# Designing a minibinder for a DUF86 protein

The target is a DUF86 domain-containing protein from Pseudomonadota.

Target sequence: MHPDAEKLLWDAQQAADRVARFTKGRTLADYEADDFLRSAVERQFEIVGEALNRLSRVDPATASTIADLPRVVAFRNVLAHGYASVDNRIVWGVIEGSLDSLRAALDRLLAQP

Starting minibinder: SPSELGEKLEEAAKLPKEERQKKLKEIVKEMPNPHIAKLKDAYVDILADFLISYLKELKEISDEGDEEEKEKLIEKIIEKLEELIEQLAQQ

The predicted pose of the binder on its target:
Amino acid sequence: MHPDAEKLLWDAQQAADRVARFTKGRTLADYEADDFLRSAVERQFEIVGEALNRLSRVDPATASTIADLPRVVAFRNVLAHGYASVDNRIVWGVIEGSLDSLRAALDRLLAQP
Amino acid sequence: SPSELGEKLEEAAKLPKEERQKKLKEIVKEMPNPHIAKLKDAYVDILADFLISYLKELKEISDEGDEEEKEKLIEKIIEKLEELIEQLAQQ
């Protein structure tokens, strides 16, 4: 694994873990009602997507083992472009559909000696 | 058709969590929307994730037996889905 890859994986892991902590025990209704929570979560997903996008350039072999990576990078592009139709449910759907799998992959890669 | 898509969404809502993502990807890819062919696979994944939280709401309303509210939610889901497909296809 490239030395720079470990830092990028760690950055992604920390940001993904923050999303999990911020949203623990929360519902979609909670998320829709709390603009502070939404801003915090969106920022963390931008960090995750940027770190994984850079990982794809620095260490493509490692990046290819992260099944959720293309989805998360594409999601970051959706957030960054600020599409008028971006729905809080898109963000919440990624949390419920991809977050656990992504975190498990990052944990596995960072646990390697 | 809208009613056929709604039925598929209801069927997906009854599936275990682990099976919903795969089923929703299939549903999105089978839509008669001409923009589907232009979508990168990663955007189809995003659309499936988007649908998952609507499926939870759909299941809750269906369990409560409010048919009118269920139909309104299905129409809303379809409208938002087609709008998102069009926007993502321009990427």

All structures and binding outcomes here are computed predictions rather than measurements.

## Target R71 and the A74–F75 patch

The first candidate changes D to S at position 45 and L to M at position 84. Binder D45, in helix 4, rests against target R71, and L84, in helix 5, against target I90. Predicted affinity is essentially unchanged, so the starting design remains the incumbent, the best so far. Serine only grazes R71, while methionine keeps the I90 contact, probably because it offers similar nonpolar bulk.

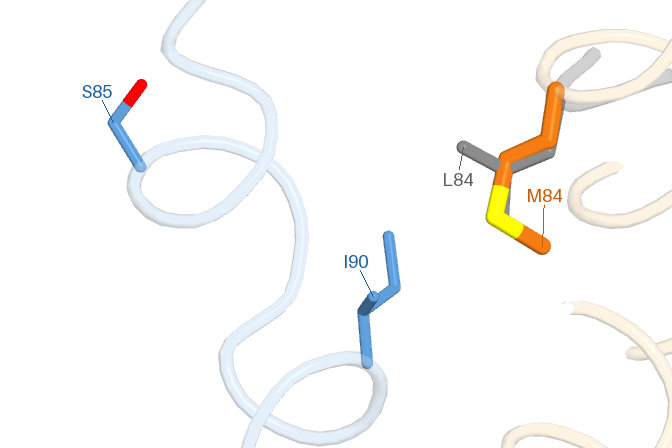
L to M at position 84 near target S85 and I90, with the old side chain gray, the new one orange and target residues blue. Each close-up shows one of several predicted models, with close polar atoms joined by dashes; the text follows the consensus of the predictions, so the two can differ.

Next come D to E at position 45, beside target R71, and I to R at position 46, where isoleucine covers target A74 and F75. This candidate ranks worse, and the model cannot place it reliably. A long, charged side chain on a nonpolar patch near another arginine is the likelier culprit, though the mutations are not separated.

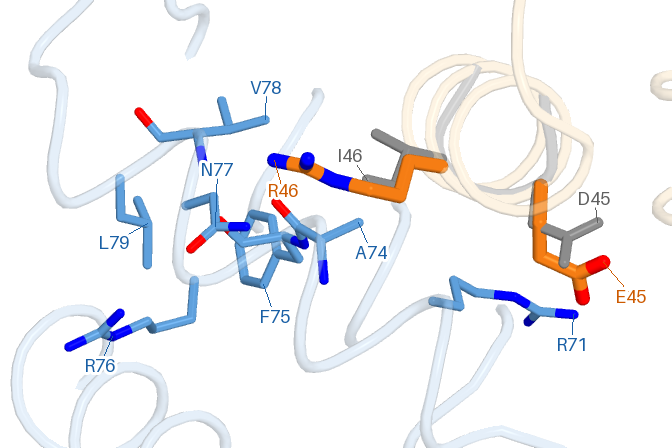
I to R at position 46 and D to E at position 45, overlaid on the incumbent's pose near target R71, A74 and F75.

The third candidate has I to T at position 52 and E to N at position 83. Binder I52 brushes target E96 and G97, while E83 has no stable partner. Predicted affinity stays about level, and the incumbent stands. Neither new residue holds a contact, and binder F50 loses touch with target R89. The two positions apparently contribute little in this design.

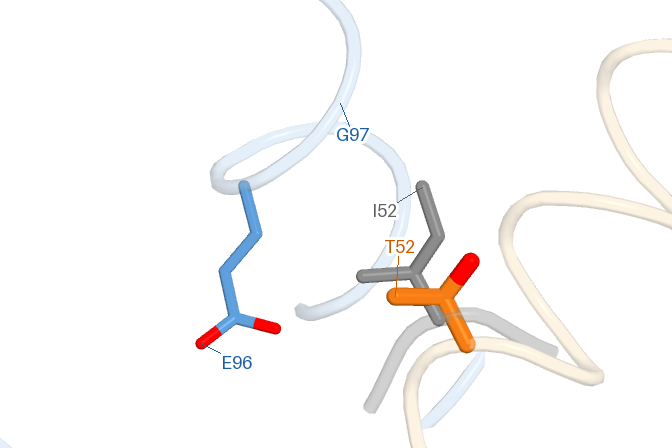
I to T at position 52, with target E96 and G97.

Now I to Y at position 46, over target A74 and F75, joins Q to S at position 87, where glutamine hydrogen-bonds to target S85. The pair is predicted to weaken binding, and no dependable pose emerges. Tyrosine may be too large for the patch, and serine may be too short to reach S85.

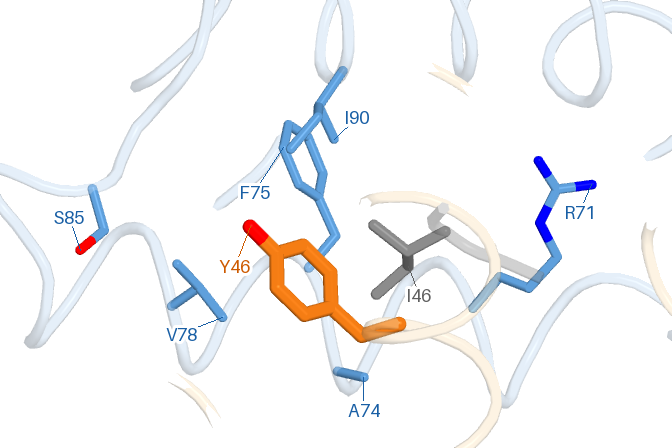
I to Y at position 46, with target A74, F75, V78 and I90.

## Between target R71 and G93

The fifth candidate makes Y to L at position 43 and D to S at position 49. Binder Y43 lies on target A74. Binder D49 touches target G93, V94 and G97, forms a salt bridge with R71 and hydrogen-bonds to S98. Predicted affinity increases, and this becomes the incumbent.

L43 just reaches target V78, and S49 sits against target G93. Binder Q21 now meets target R71, I46 reaches target I90, and F50 reaches target V86, although the salt bridge from binder K80 to target D87 disappears. Smaller side chains may let the helices settle together, and a partly buried aspartate may cost more in lost hydration than its polar bonds repay.

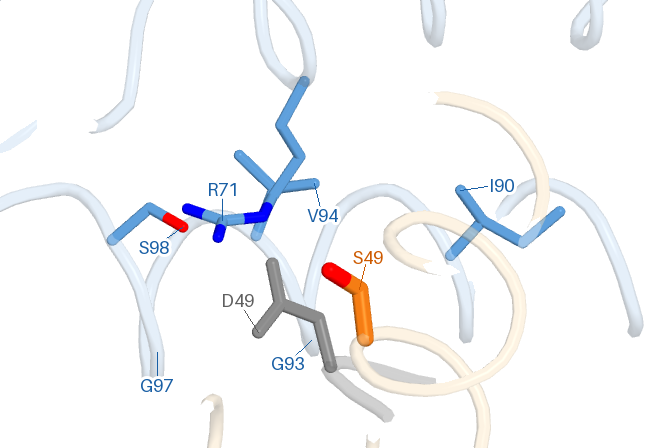
D to S at position 49, with target R71, G93, V94 and S98.

The following candidate carries Q to Y at position 21 and L to F at position 43. Binder Q21, in helix 2, leans on target R71, and L43 skims target V78. Predicted affinity is much lower, with no trustworthy placement. Either aromatic ring could crowd the interface.

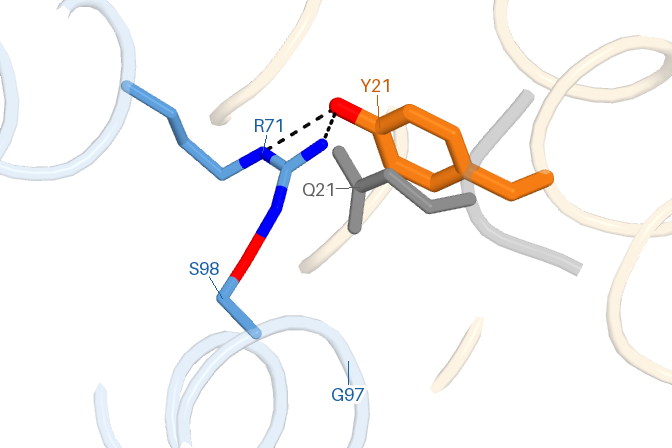
Q to Y at position 21, with target R71, G97 and S98.

## Target D87, R89 and W92

Candidate seven introduces Y to Q at position 54 and K to R at position 80. Binder Y54 lies against target R89, and K80 currently has no lasting contact. The result is superior by the score and takes over as incumbent.

Q54 lightly touches target L28 and R89. R80 forms a salt bridge with target D87, despite lying near the positive R89. Binder S53 now touches target W92 and hydrogen-bonds to the backbone of R89, replacing a bond from its own backbone. Binder E57 loses its salt bridge to R89, and F50 leaves target V86. The new charge pair and a closer fit around S53 may both help.

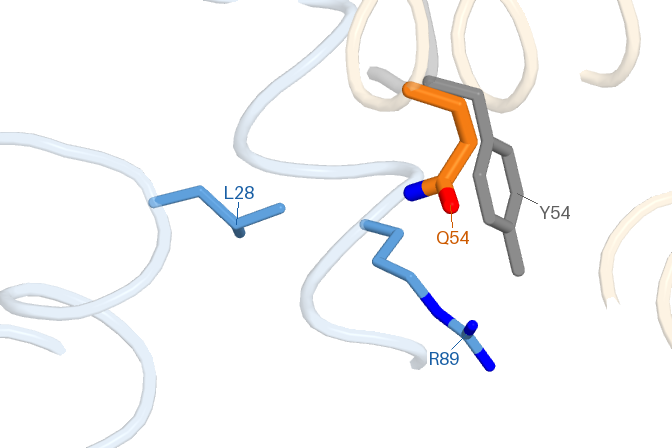
Y to Q at position 54, with target L28 and R89.

The next mutations are L to I at position 43, at the fringe of target V78, and S to N at position 53, where serine fits against target R89 and W92 and bonds to the R89 backbone. Predicted affinity decreases sharply. I43 grazes target A74 and V78, and N53 keeps the backbone bond while touching target L28 and W92. Contacts shift elsewhere: binder I46 trades target A74 for R71, F50 gains target D87, L88 gains target V78, and I52 leaves target G93 and E96. Asparagine may wedge the helices out of register, though the contacts hardly explain so large a loss.

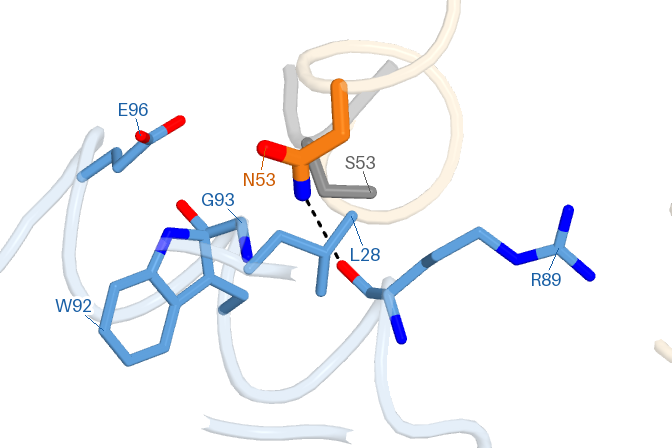
S to N at position 53, with target L28, R89 and W92.

## The surface around target I90 and its borders

Candidate nine combines I to A at position 46 with L to I at position 88. Binder I46 spans target A74, F75 and I90, while L88 brushes target V78. It ranks far worse. The binder adopts a different pose, with A46 on target F36 and A40, and I88 on F36. Alanine is probably too small to hold the original patch, although position 88 may share the blame.

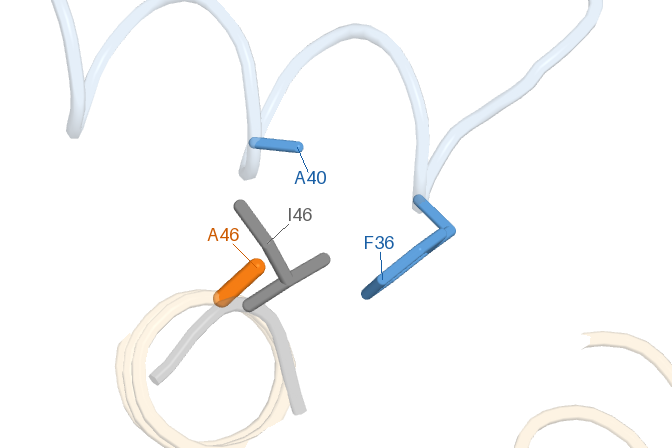
I to A at position 46 near target F36 and A40, with the earlier binder overlaid on the candidate's pose.

In the tenth candidate, D to L at position 45 accompanies S to Q at position 53. Binder D45 now has a salt bridge to target R71, and S53 nestles by target R89 and W92. Predicted affinity is far lower, and the binding mode is uncertain. Leucine cannot pair with arginine's charge, but serine was tolerated at 45 in the starting design, so suspicion falls more on the long glutamine.

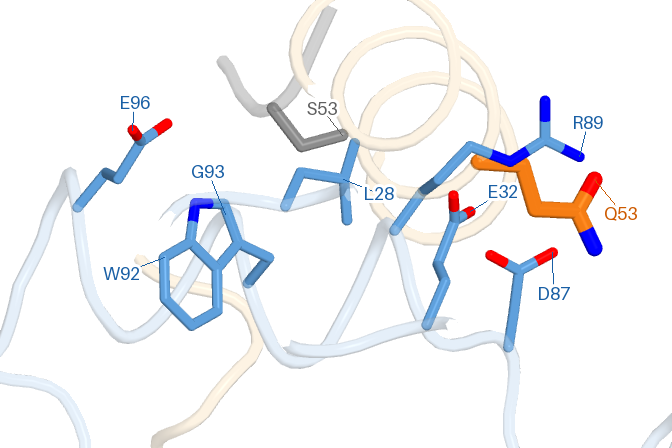
S to Q at position 53, overlaid on the incumbent's pose near target R89, W92 and G93.

Then come F to L at position 50, which contacts target R89, and L to I at position 84, which contacts target I90. These are predicted to weaken binding greatly, and the model finds no convincing pose. Both look conservative, yet leucine lacks the flat ring that can lie along an arginine, and isoleucine branches closer to the backbone than leucine does. Either could spoil the fit.

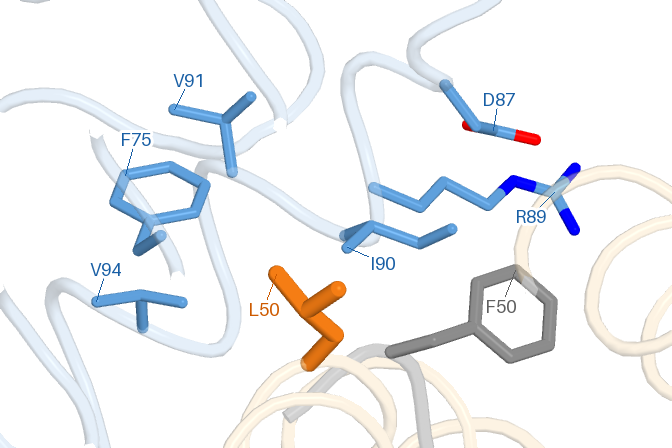
F to L at position 50, with target D87, R89 and I90.

Candidate twelve has A to R at position 42 and S to D at position 53. Binder A42 skims target P70 and A74, and S53 bonds to the backbone of target R89. It is markedly inferior by the score, and its placement is unresolved. Aspartate would bring negative charge into a confined site near target E96, while arginine would add bulk and positive charge near target R71.

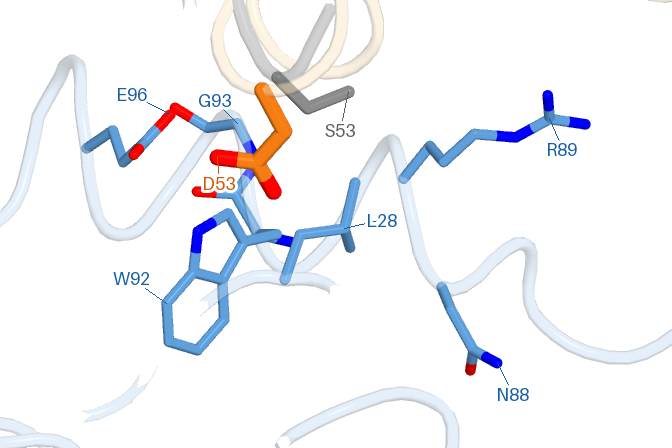
S to D at position 53, overlaid on the incumbent's pose near target R89, W92 and E96.

Two earlier mutations now meet: Q to Y at position 21, by target R71, and L to I at position 84, by target I90. Predicted affinity falls steeply, again without a reliable pose. Each has fared badly with another partner, which casts doubt on both. Since methionine was tolerated at 84, any problem there is more likely shape than hydrophobicity.

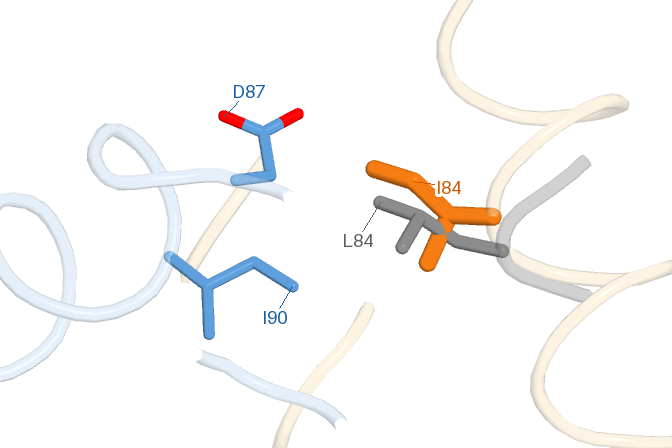
L to I at position 84, with target D87 and I90.

The fourteenth candidate makes I to V at position 46 and Q to E at position 87. Binder I46 covers target A74, F75 and I90, and Q87 by now only grazes target A84. Predicted affinity is higher, and both mutations pass into the new incumbent.

V46 keeps the same partners, E87 has no persistent contact, and binder F50 gains target D87. Valine, shorter by one carbon, may fill the patch while allowing a closer approach. An indirect effect of the glutamate cannot be excluded.

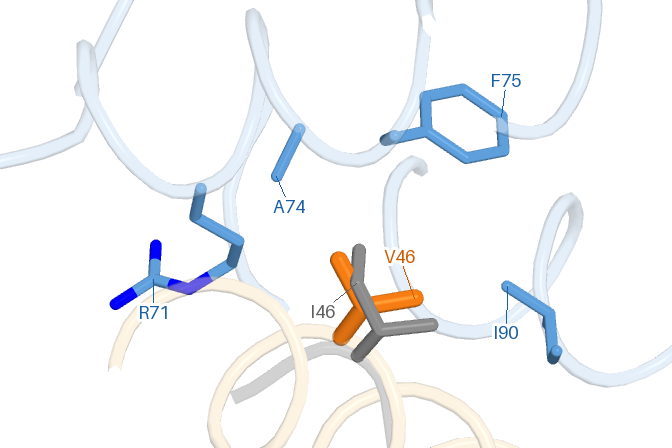
I to V at position 46, with target A74, F75 and I90.

## The flanks at target P70, R71 and W92

Q to Y at position 21, beside target R71, is next paired with S to G at position 53, beside target R89 and W92. The candidate ranks much worse and cannot be positioned with confidence. Glycine removes the hydroxyl that bonds to the R89 backbone and tends to loosen helices, but the tyrosine could account for the loss too.

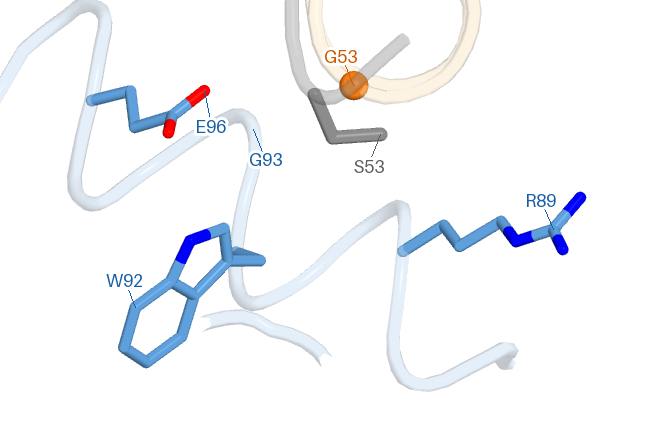
S to G at position 53, with target R89, W92 and G93.

Candidate sixteen takes Q to Y at position 21, against target R71, with E to K at position 86, which has no regular target partner. Predicted affinity decreases greatly. Y21 touches target R71 and G97, while K86 stays free of steady contacts. The contacts do not explain the loss, though tyrosine is the recurring suspect.

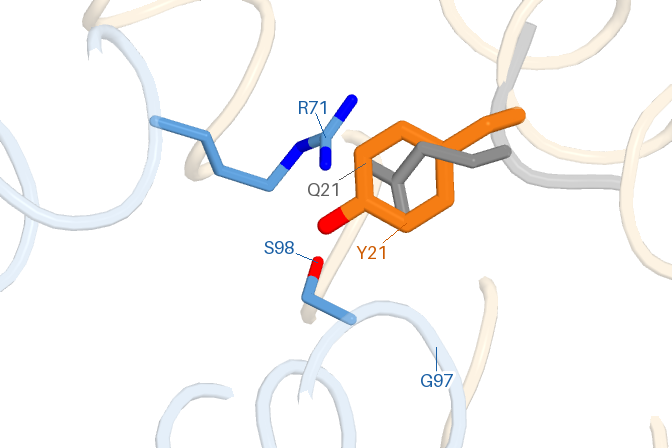
Q to Y at position 21, with target R71, G97 and S98.

Another candidate joins Q to Y at position 21, again at target R71, to L to I at position 58, which makes no sustained target contact. Predicted affinity is lower. I58 also stays clear, whereas Y21 touches target R71 and G97 and hydrogen-bonds to S98 and the G93 backbone. Binder A42 loses target P70. The ring may prop this edge open, so added hydrogen bonds need not mean a better design.

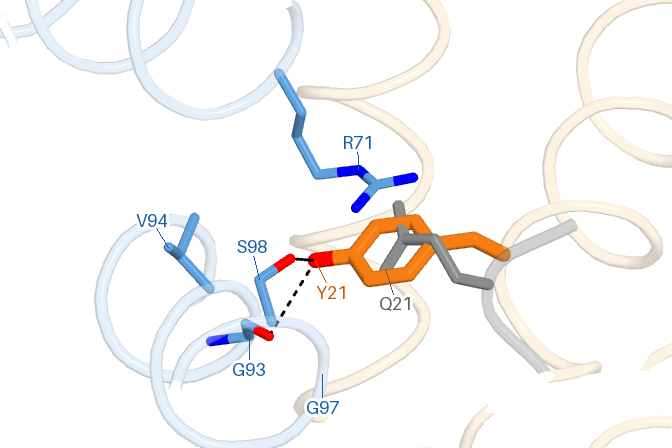
Q to Y at position 21, with target R71, G93, G97 and S98.

Candidate eighteen has A to P at position 42, against target P70, and V to I at position 46, against target A74, F75 and I90. It ranks worse than the incumbent. Both new residues keep those partners, but binder F50 loses target D87 and I90. The link between valine and the F50–D87 contact echoes the fourteenth candidate, though proline may also disturb helix 4.

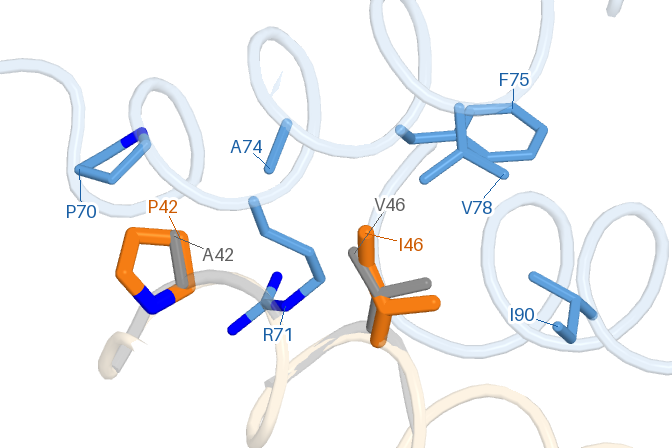
V to I at position 46 and A to P at position 42, with target P70, A74, F75 and I90.

## The complete interface

The best design is the fourteenth candidate, which carries L43, V46, S49, Q54, R80 and E87. Its predicted affinity is far higher than that of the start, and its interface is modelled with confidence.

Final sequence: SPSELGEKLEEAAKLPKEERQKKLKEIVKEMPNPHIAKLKDALVDVLASFLISQLKELKEISDEGDEEEKEKLIEKIIERLEELIEELAQQ

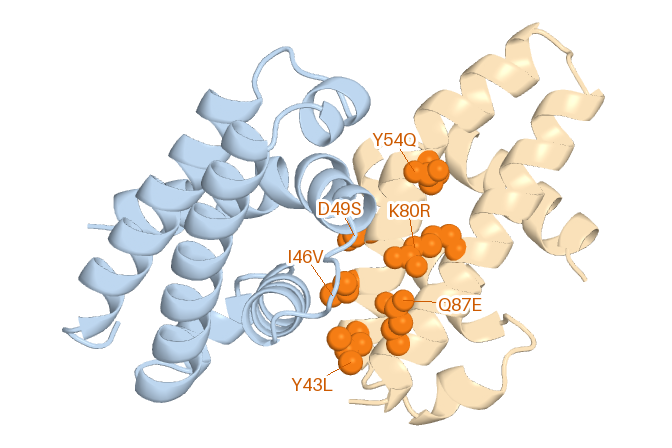
The whole final complex, with the target pale blue, the binder pale orange and side chains that differ from the start as orange spheres.

The predictions favor a compact nonpolar center: valine at binder position 46 on target A74, F75 and I90, phenylalanine at 50 along target D87, R89 and I90, and leucine at 84 on I90, where methionine also seems acceptable. Leucines at 43 and 88 border target V78. Close to the target helix, small residues are preferred, with serine at 49 against G93 and V94, and serine at 53 bonding to the R89 backbone beside W92.

Around the rim, the favored design pairs binder R80 with target D87, D45 with target R71, and K17 with target D100. It keeps glutamines at 21 and 54, by target R71 and R89, and alanine at 42, by target P70.

The predictions argue against tyrosine at 21, replacing serine at 53, isoleucine at 84, and bulky, charged or very small residues at 46. Because mutations come in pairs, these preferences are inferences, firmest where a position gives the same result with different partners.